Reshaping a minibinder against an AbiEii/AbiGii family toxin

The target is a bacterial nucleotidyl transferase of the AbiEii/AbiGii toxin family.

Target sequence: MESHEFDEEEFFGAIERSGARALLIGRRALIAIGLPLVTFDYDYWVHIDDIERFNAALEALEHYPSVPPEEARKRGRYSIENGEHIDVMVARSKGTGDAALTFDEAWASREKVVFTERVSIAVPRAEDLVRTKRWASRNKDLADIQMIEAVLLQKKRGGAL

Starting minibinder: MSERERERLRERAQRAAKELTVEIEKLEERGFGEGASREIMEEYQRKKEEFGEVAYEYMKTLQ

This is the structural model for those sequences.
Amino acid sequence: MESHEFDEEEFFGAIERSGARALLIGRRALIAIGLPLVTFDYDYWVHIDDIERFNAALEALEHYPSVPPEEARKRGRYSIENGEHIDVMVARSKGTGDAALTFDEAWASREKVVFTERVSIAVPRAEDLVRTKRWASRNKDLADIQMIEAVLLQKKRGGAL
Amino acid sequence: MSERERERLRERAQRAAKELTVEIEKLEERGFGEGASREIMEEYQRKKEEFGEVAYEYMKTLQ
Repeated sequence: MESHEFDEEEFFGAIERSGARALLIGRRALIAIGLPLVTFDYDYWVHIDDIERFNAALEALEHYPSVPPEEARKRGRYSIENGEHIDVMVARSKGTGDAALTFDEAWASREKVVFTERVSIAVPRAEDLVRTKRWASRNKDLADIQMIEAVLLQKKRGGAL
Repeated sequence: MSERERERLRERAQRAAKELTVEIEKLEERGFGEGASREIMEEYQRKKEEFGEVAYEYMKTLQ
């Protein structure tokens, strides 16, 4: 009998093994780097040329994209559903001013977060995660930004000797 | 380093996050002003510092 529950190790593992350039963003990324938050949503920023590879990895787990890759490229975003809601952004860049960021910049500075002995998660560095939160700038995003900044300040103090 | 100690630290960090969120909401409702806003700003800064300290300690236990 098929399990109804979502398996995060299987999910993150499939993405890692796919070879797609995929960055976990949003609150789940904040949880992955250690912030004590709760969310039921997953947000990804995937390289626009890797949509098919990303989708194929998740379709193998019966998670299906909302639109075909060509429509996803046109829109710059899409979703994947199977009990869990996964928002996927595929734009090459987003934001303006201090929040401006390209995928290639975020990817180059990414961190690998160990999830299990077998699975790691690619996550933008904390400063870039702040930029992604500024794109929407809702009240909840502003609180998340303050939390990230508070941790970055403590990290800077510890590293400054 | 025990799982139980790590869980207690996570819970403390979650409480600090909730308290900081309350202070952020107060700032958003009041904005900046004279006396009362100063008190809210000072409490916000204290809660932000407290959160940062606990959250960073928890994050170090994760690697």

Every structure and outcome here is a computed prediction, and none has been confirmed by experiment.

What does A13L+L62A, one mutation in each binder helix, do to the starting design? It is predicted to weaken binding severely. Binder A13 originally rests against target P36, while L62 grazes target G34. The variant cannot be placed reliably. Leucine may be too large beside P36, but either mutation could be responsible.

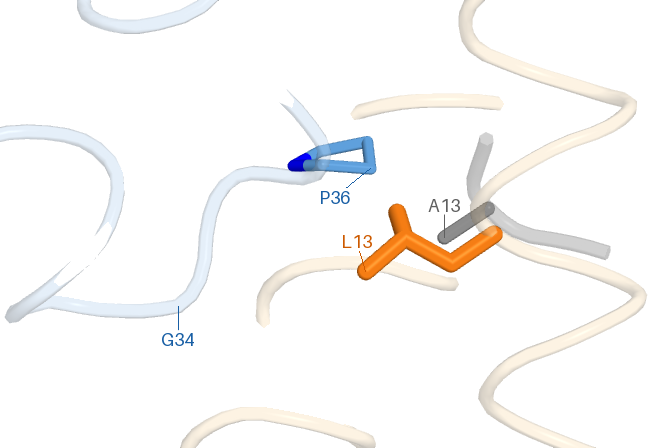
A13L near target G34 and P36, with the old side chain gray, the new one orange and target residues blue. The close-ups each come from a single predicted structure, whose polar contacts are dashed; only those that persist from model to model count as bonds in the text.

How does the starting design respond to F32W+Y44F? The modelled interface improves greatly, making this the current lead. In the binder's loop, W32 brushes target Q146, where F32 had no steady partner. On helix 2, F44 lacks tyrosine's hydroxyl and lies against Q146 instead of hydrogen bonding to it. Aromatic cover may suit this glutamine, though neither mutation is tested alone here.

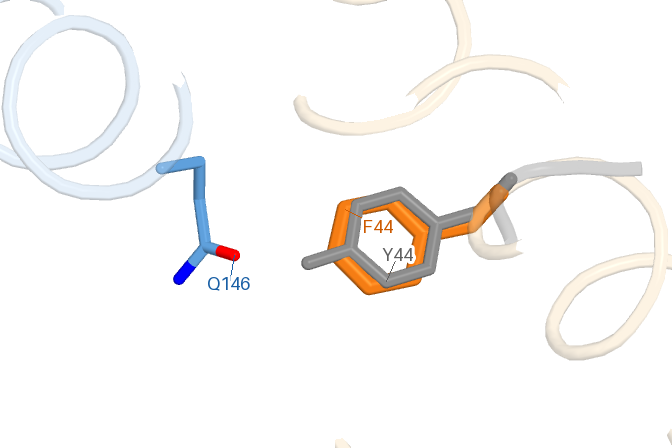
Y44F beside target Q146.

What about A17G+Y56K? Predicted binding is about the same, so the lead stands. On helix 1, glycine gives up most of alanine's contact with target M147. On helix 2, lysine meets target V151 rather than Q154 and K155. New contacts elsewhere, including binder T21 with target A143, may compensate.

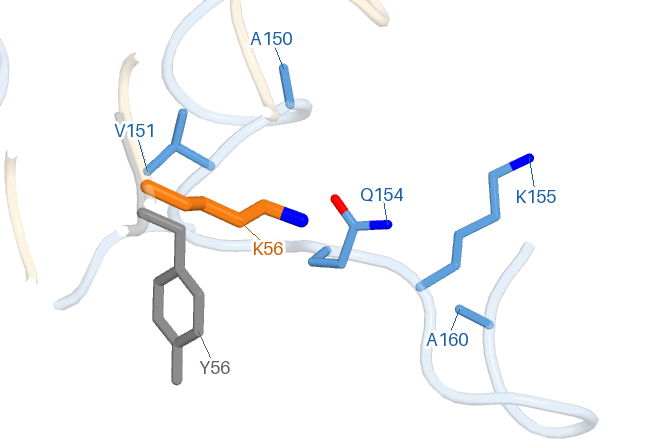
Y56K among target V151, Q154 and K155.

Does L27A+E53V make a difference? The pair is predicted to be harmless but no help, and is not kept. Position 27 on helix 1 has no steady target contact either way, and valine on helix 2 leans on target Q154 as glutamate did.

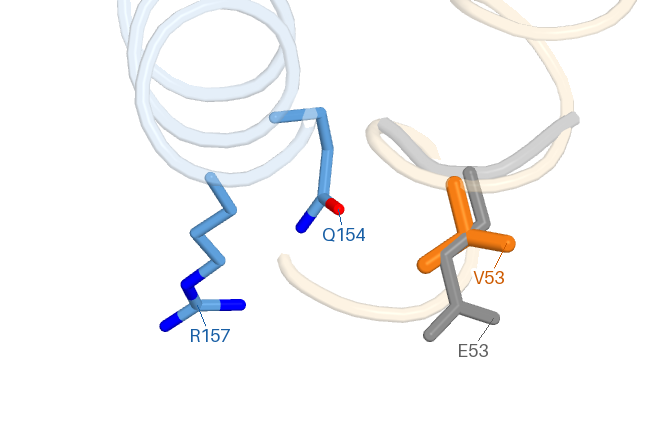
E53V near target Q154 and R157.

What happens with E53R+V54L on helix 2? This design is predicted to bind more tightly and becomes the current lead. The direct contacts do not explain why: R53 only skims target Q154, and position 54 has no steady partner. The helix may settle differently, since binder A55 and Y58 now meet target P36, and binder E49 regains a hydrogen bond to Q154 that disappeared with F32W+Y44F.

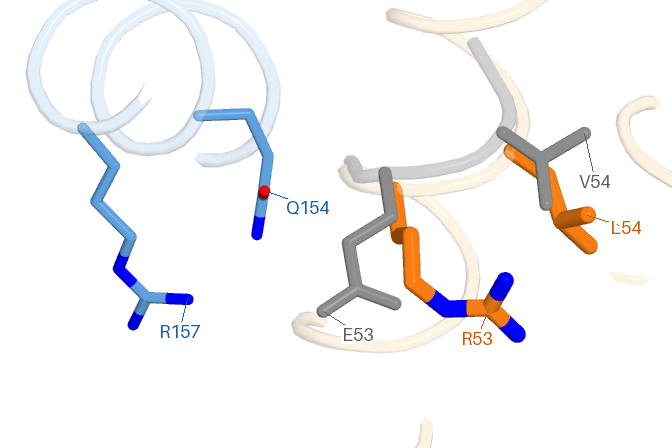
E53R+V54L with target Q154 and R157.

How does Y56D fare on the same helix? The modelled interface deteriorates sharply. Tyrosine lies along target Q154 and K155, whereas the short aspartate hardly reaches V151 and K155. Binder E49 also loses its hydrogen bond to Q154 and its salt bridge to target R157. A negative charge near lysine apparently cannot repay those losses.

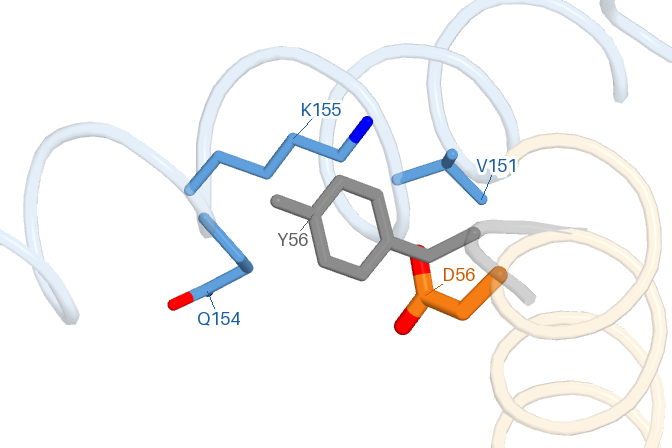
Y56D beside target V151, Q154 and K155.

And A17M+Y56R, with a long side chain on each helix? It is predicted to bind far more weakly. M17 adds contact with target L37, and R56 hydrogen bonds to the backbone of target A150. However, binder K48 loses its salt bridge to target E149, and binder F51 leaves target P36. The new contacts may come at the expense of the overall fit.

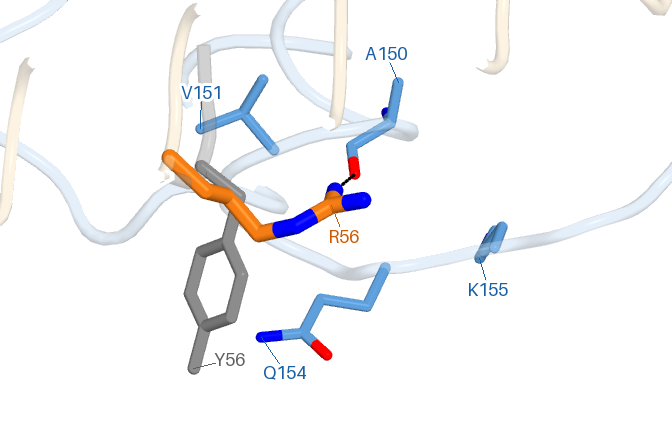
Y56R near target A150, V151, Q154 and K155.

What is the effect of I24Q+Y58I? It is predicted to be very harmful. On helix 1, Q24 keeps isoleucine's contacts with target A143 and Q146 and adds L142, but brings a polar amide to a largely nonpolar patch. On helix 2, I58 loses the ring's contact with target P36. Either change could be costly.

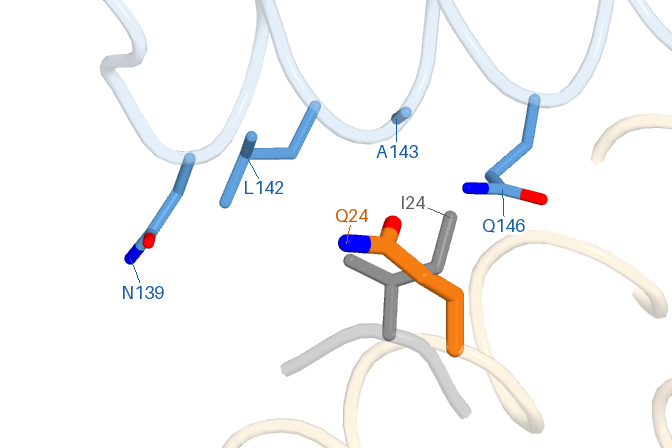
I24Q among target N139, L142, A143 and Q146.

Where does Q14M+E49Y leave the design? Predicted binding is essentially unchanged, and the lead stays. On helix 1, methionine rests on target P36 as glutamine did. On helix 2, tyrosine gives up the hydrogen bond to target Q154 and the salt bridge to R157, suggesting that these links are dispensable or that M14 offsets their loss.

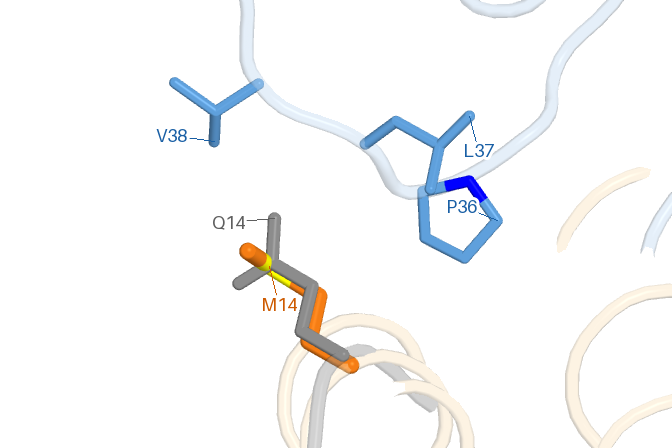
Q14M beside target P36, L37 and V38.

What does F51L do in the middle of helix 2? It is predicted to diminish binding greatly. Phenylalanine spans P36 in a target loop and M147 in a target helix, while leucine retains only M147. Binder A17 also loses M147, and I24 loses target Q146, so the ring seems to help seat both binder helices.

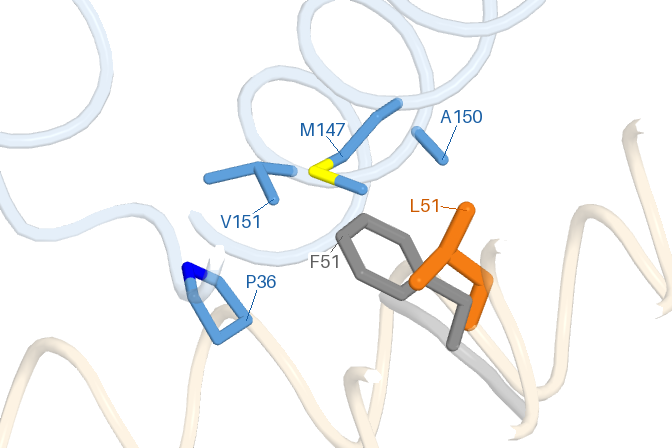
F51L with target P36, M147, A150 and V151.

How about R10F+F51V? The modelled interface holds about level, and the pair is not adopted. Valine, like leucine, loses target P36. On helix 1, however, F10 covers target P36, L37 and V38, a loop that arginine only grazed. The new ring plausibly makes up for the missing one.

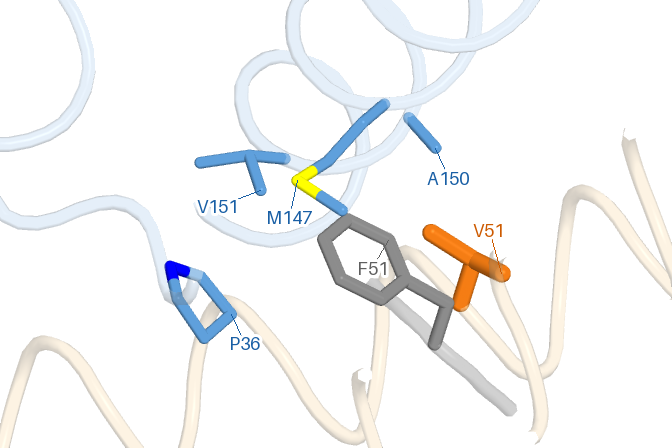
F51V near target P36 and M147.

What comes of F51L+R53K? Binding is predicted to be much weaker. L51 again misses target P36, while lysine skims target Q154 just as arginine did. Given the result for F51L alone, the lost ring is the likely cause.

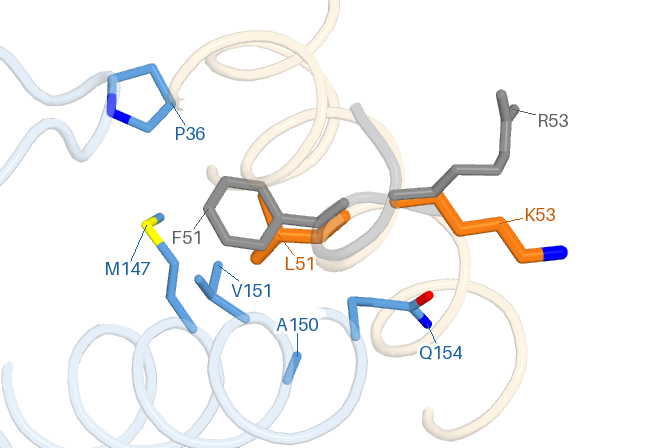
F51L+R53K with target P36, M147 and Q154.

How does the lead take L20W+F44Y? The pair is predicted to be highly damaging, and no dependable bound arrangement emerges. In the lead, L20 on helix 1 lightly touches target M147, and F44 lies against target Q146. Tryptophan may crowd the interface, and F44Y undoes part of an earlier favorable pair, but their effects cannot be separated.

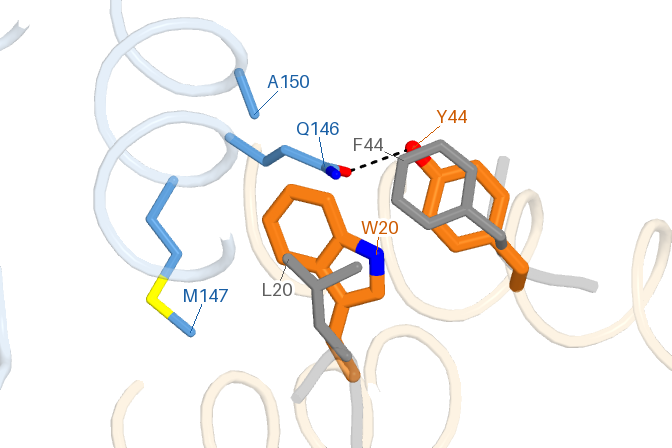
L20W+F44Y near target Q146, M147 and A150.

Does Y56Q change the picture? It is predicted to be roughly neutral and is not carried forward. Glutamine only brushes target A150 and V151, giving up tyrosine's contacts, while binder F51 gains V151. Position 56 therefore seems not to need a ring, and aspartate's penalty may reflect its charge or shortness.

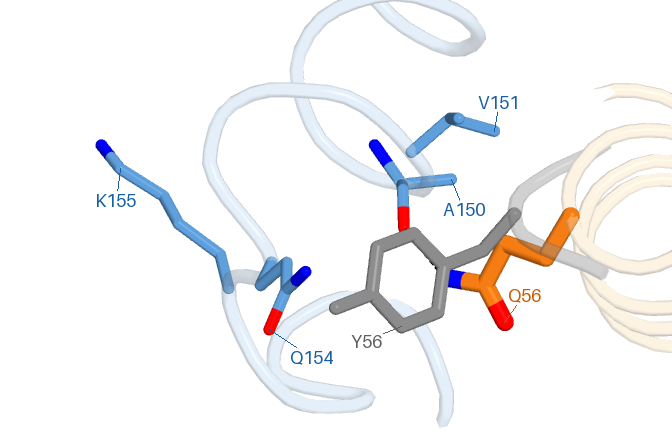
Y56Q among target A150, V151, Q154 and K155.

What does Y58H+L62E do near the end of helix 2? It is predicted to weaken binding. Histidine trades contact with target P36 for a hydrogen bond to the backbone of G34, while glutamate loses leucine's contact with that glycine. This target loop may prefer nonpolar cover to a new polar link.

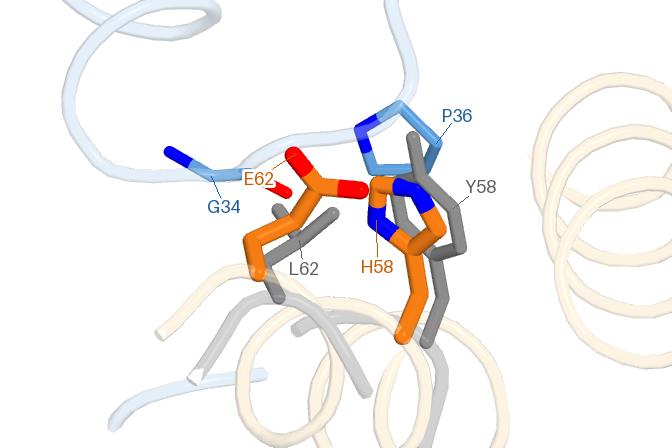
Y58H+L62E beside target G34 and P36.

What follows from E28A+G52P? The modelled interface deteriorates badly. On helix 1, alanine keeps target N139 but loses L142. Proline presses on target A150 where glycine made only light contact, and may distort helix 2. Consistent with that, binder K48, a turn away, loses its links to target Q146 and E149.

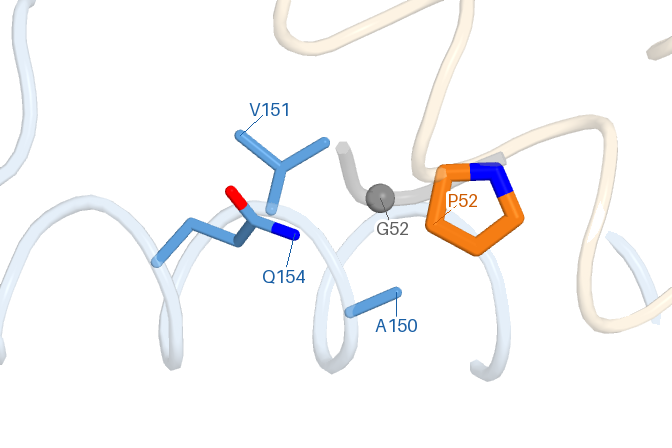
G52P near target A150, V151 and Q154.

How does I24E+K48I perform? It is predicted to bind far more weakly, with no trustworthy placement on the target. Judging from the lead, glutamate puts a charge where isoleucine meets target A143 and Q146. On helix 2, isoleucine can supply neither lysine's hydrogen bond to Q146 nor its salt bridge to target E149.

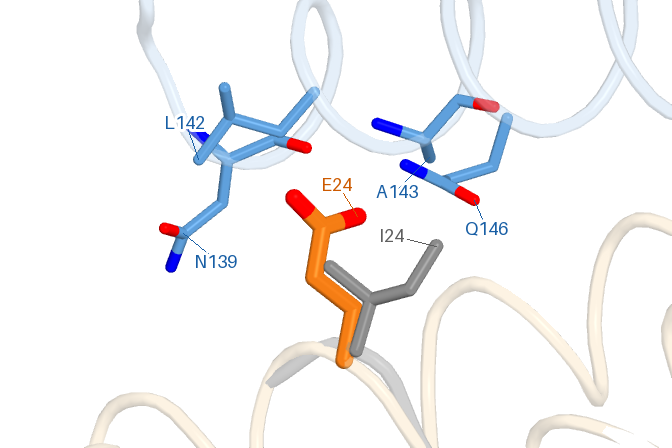
I24E laid onto the earlier design's pose, near target L142, A143 and Q146.

And I24V on its own? It is predicted to strengthen binding and becomes the current lead. Valine keeps target A143 and exchanges Q146 for L142. A smaller side chain that remains nonpolar appears to fit this hydrophobic patch better.

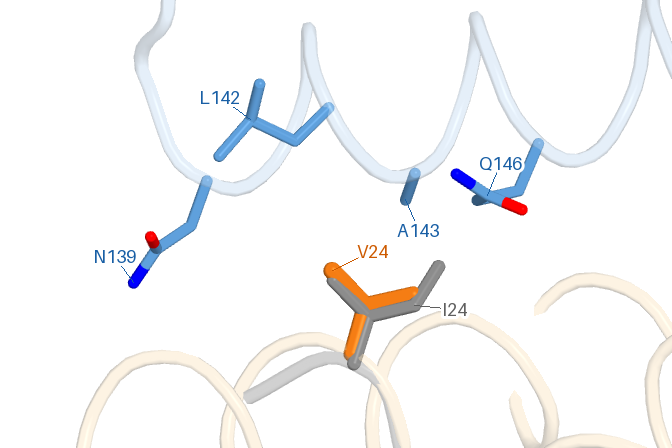
I24V among target N139, L142, A143 and Q146.

What does removing a charge with E49Q do? Predicted binding hardly moves, so the lead is retained. Glutamine only grazes target Q154 and R157, losing the hydrogen bond and salt bridge. Together with the trial containing E49Y, this suggests those links add little, perhaps because water competes for them.

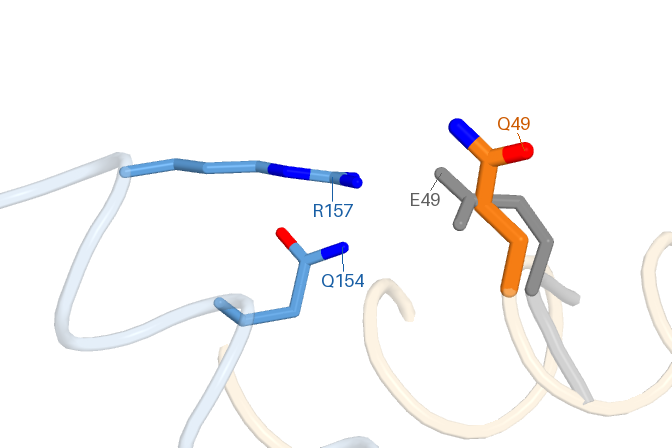
E49Q beside target Q154 and R157.

The best design overall carries I24V+F32W+Y44F+E53R+V54L. It is predicted to bind far more tightly than the starting design, and its interface is modelled with confidence.

Final sequence: MSERERERLRERAQRAAKELTVEVEKLEERGWGEGASREIMEEFQRKKEEFGRLAYEYMKTLQ

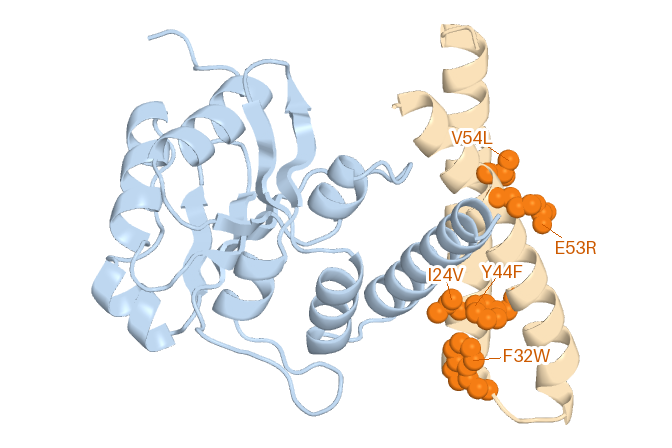
The final complex, with the target pale blue, the binder pale orange and side chains that differ from the start as orange spheres.

For this target, the predictions favor nonpolar cover over the loop around P36 and the neighboring helix at M147. Binder F51 bridges the two, supported by A13, A17, A55, Y58, M59 and L62. Keep that ring: its removal is tolerated only alongside a new phenylalanine at binder position 10. Target L142 and A143 favor a compact hydrophobic residue at binder position 24, with valine ahead of isoleucine.

Around target Q146 and E149, the favored arrangement has binder W32 and F44, with K48 supplying a hydrogen bond and a salt bridge, although that evidence comes from paired mutations. Binder R53 and L54 are also favored together despite little direct contact. Binder position 49 is fairly permissive, and position 56 accepts glutamine.

The predictions argue most directly against leucine at binder position 51 and aspartate at 56. Less certainly, the paired trials warn against extra bulk at 13, 17 or 20, polar residues at 24, proline at 52, and stripping the nonpolar contacts from 58 and 62.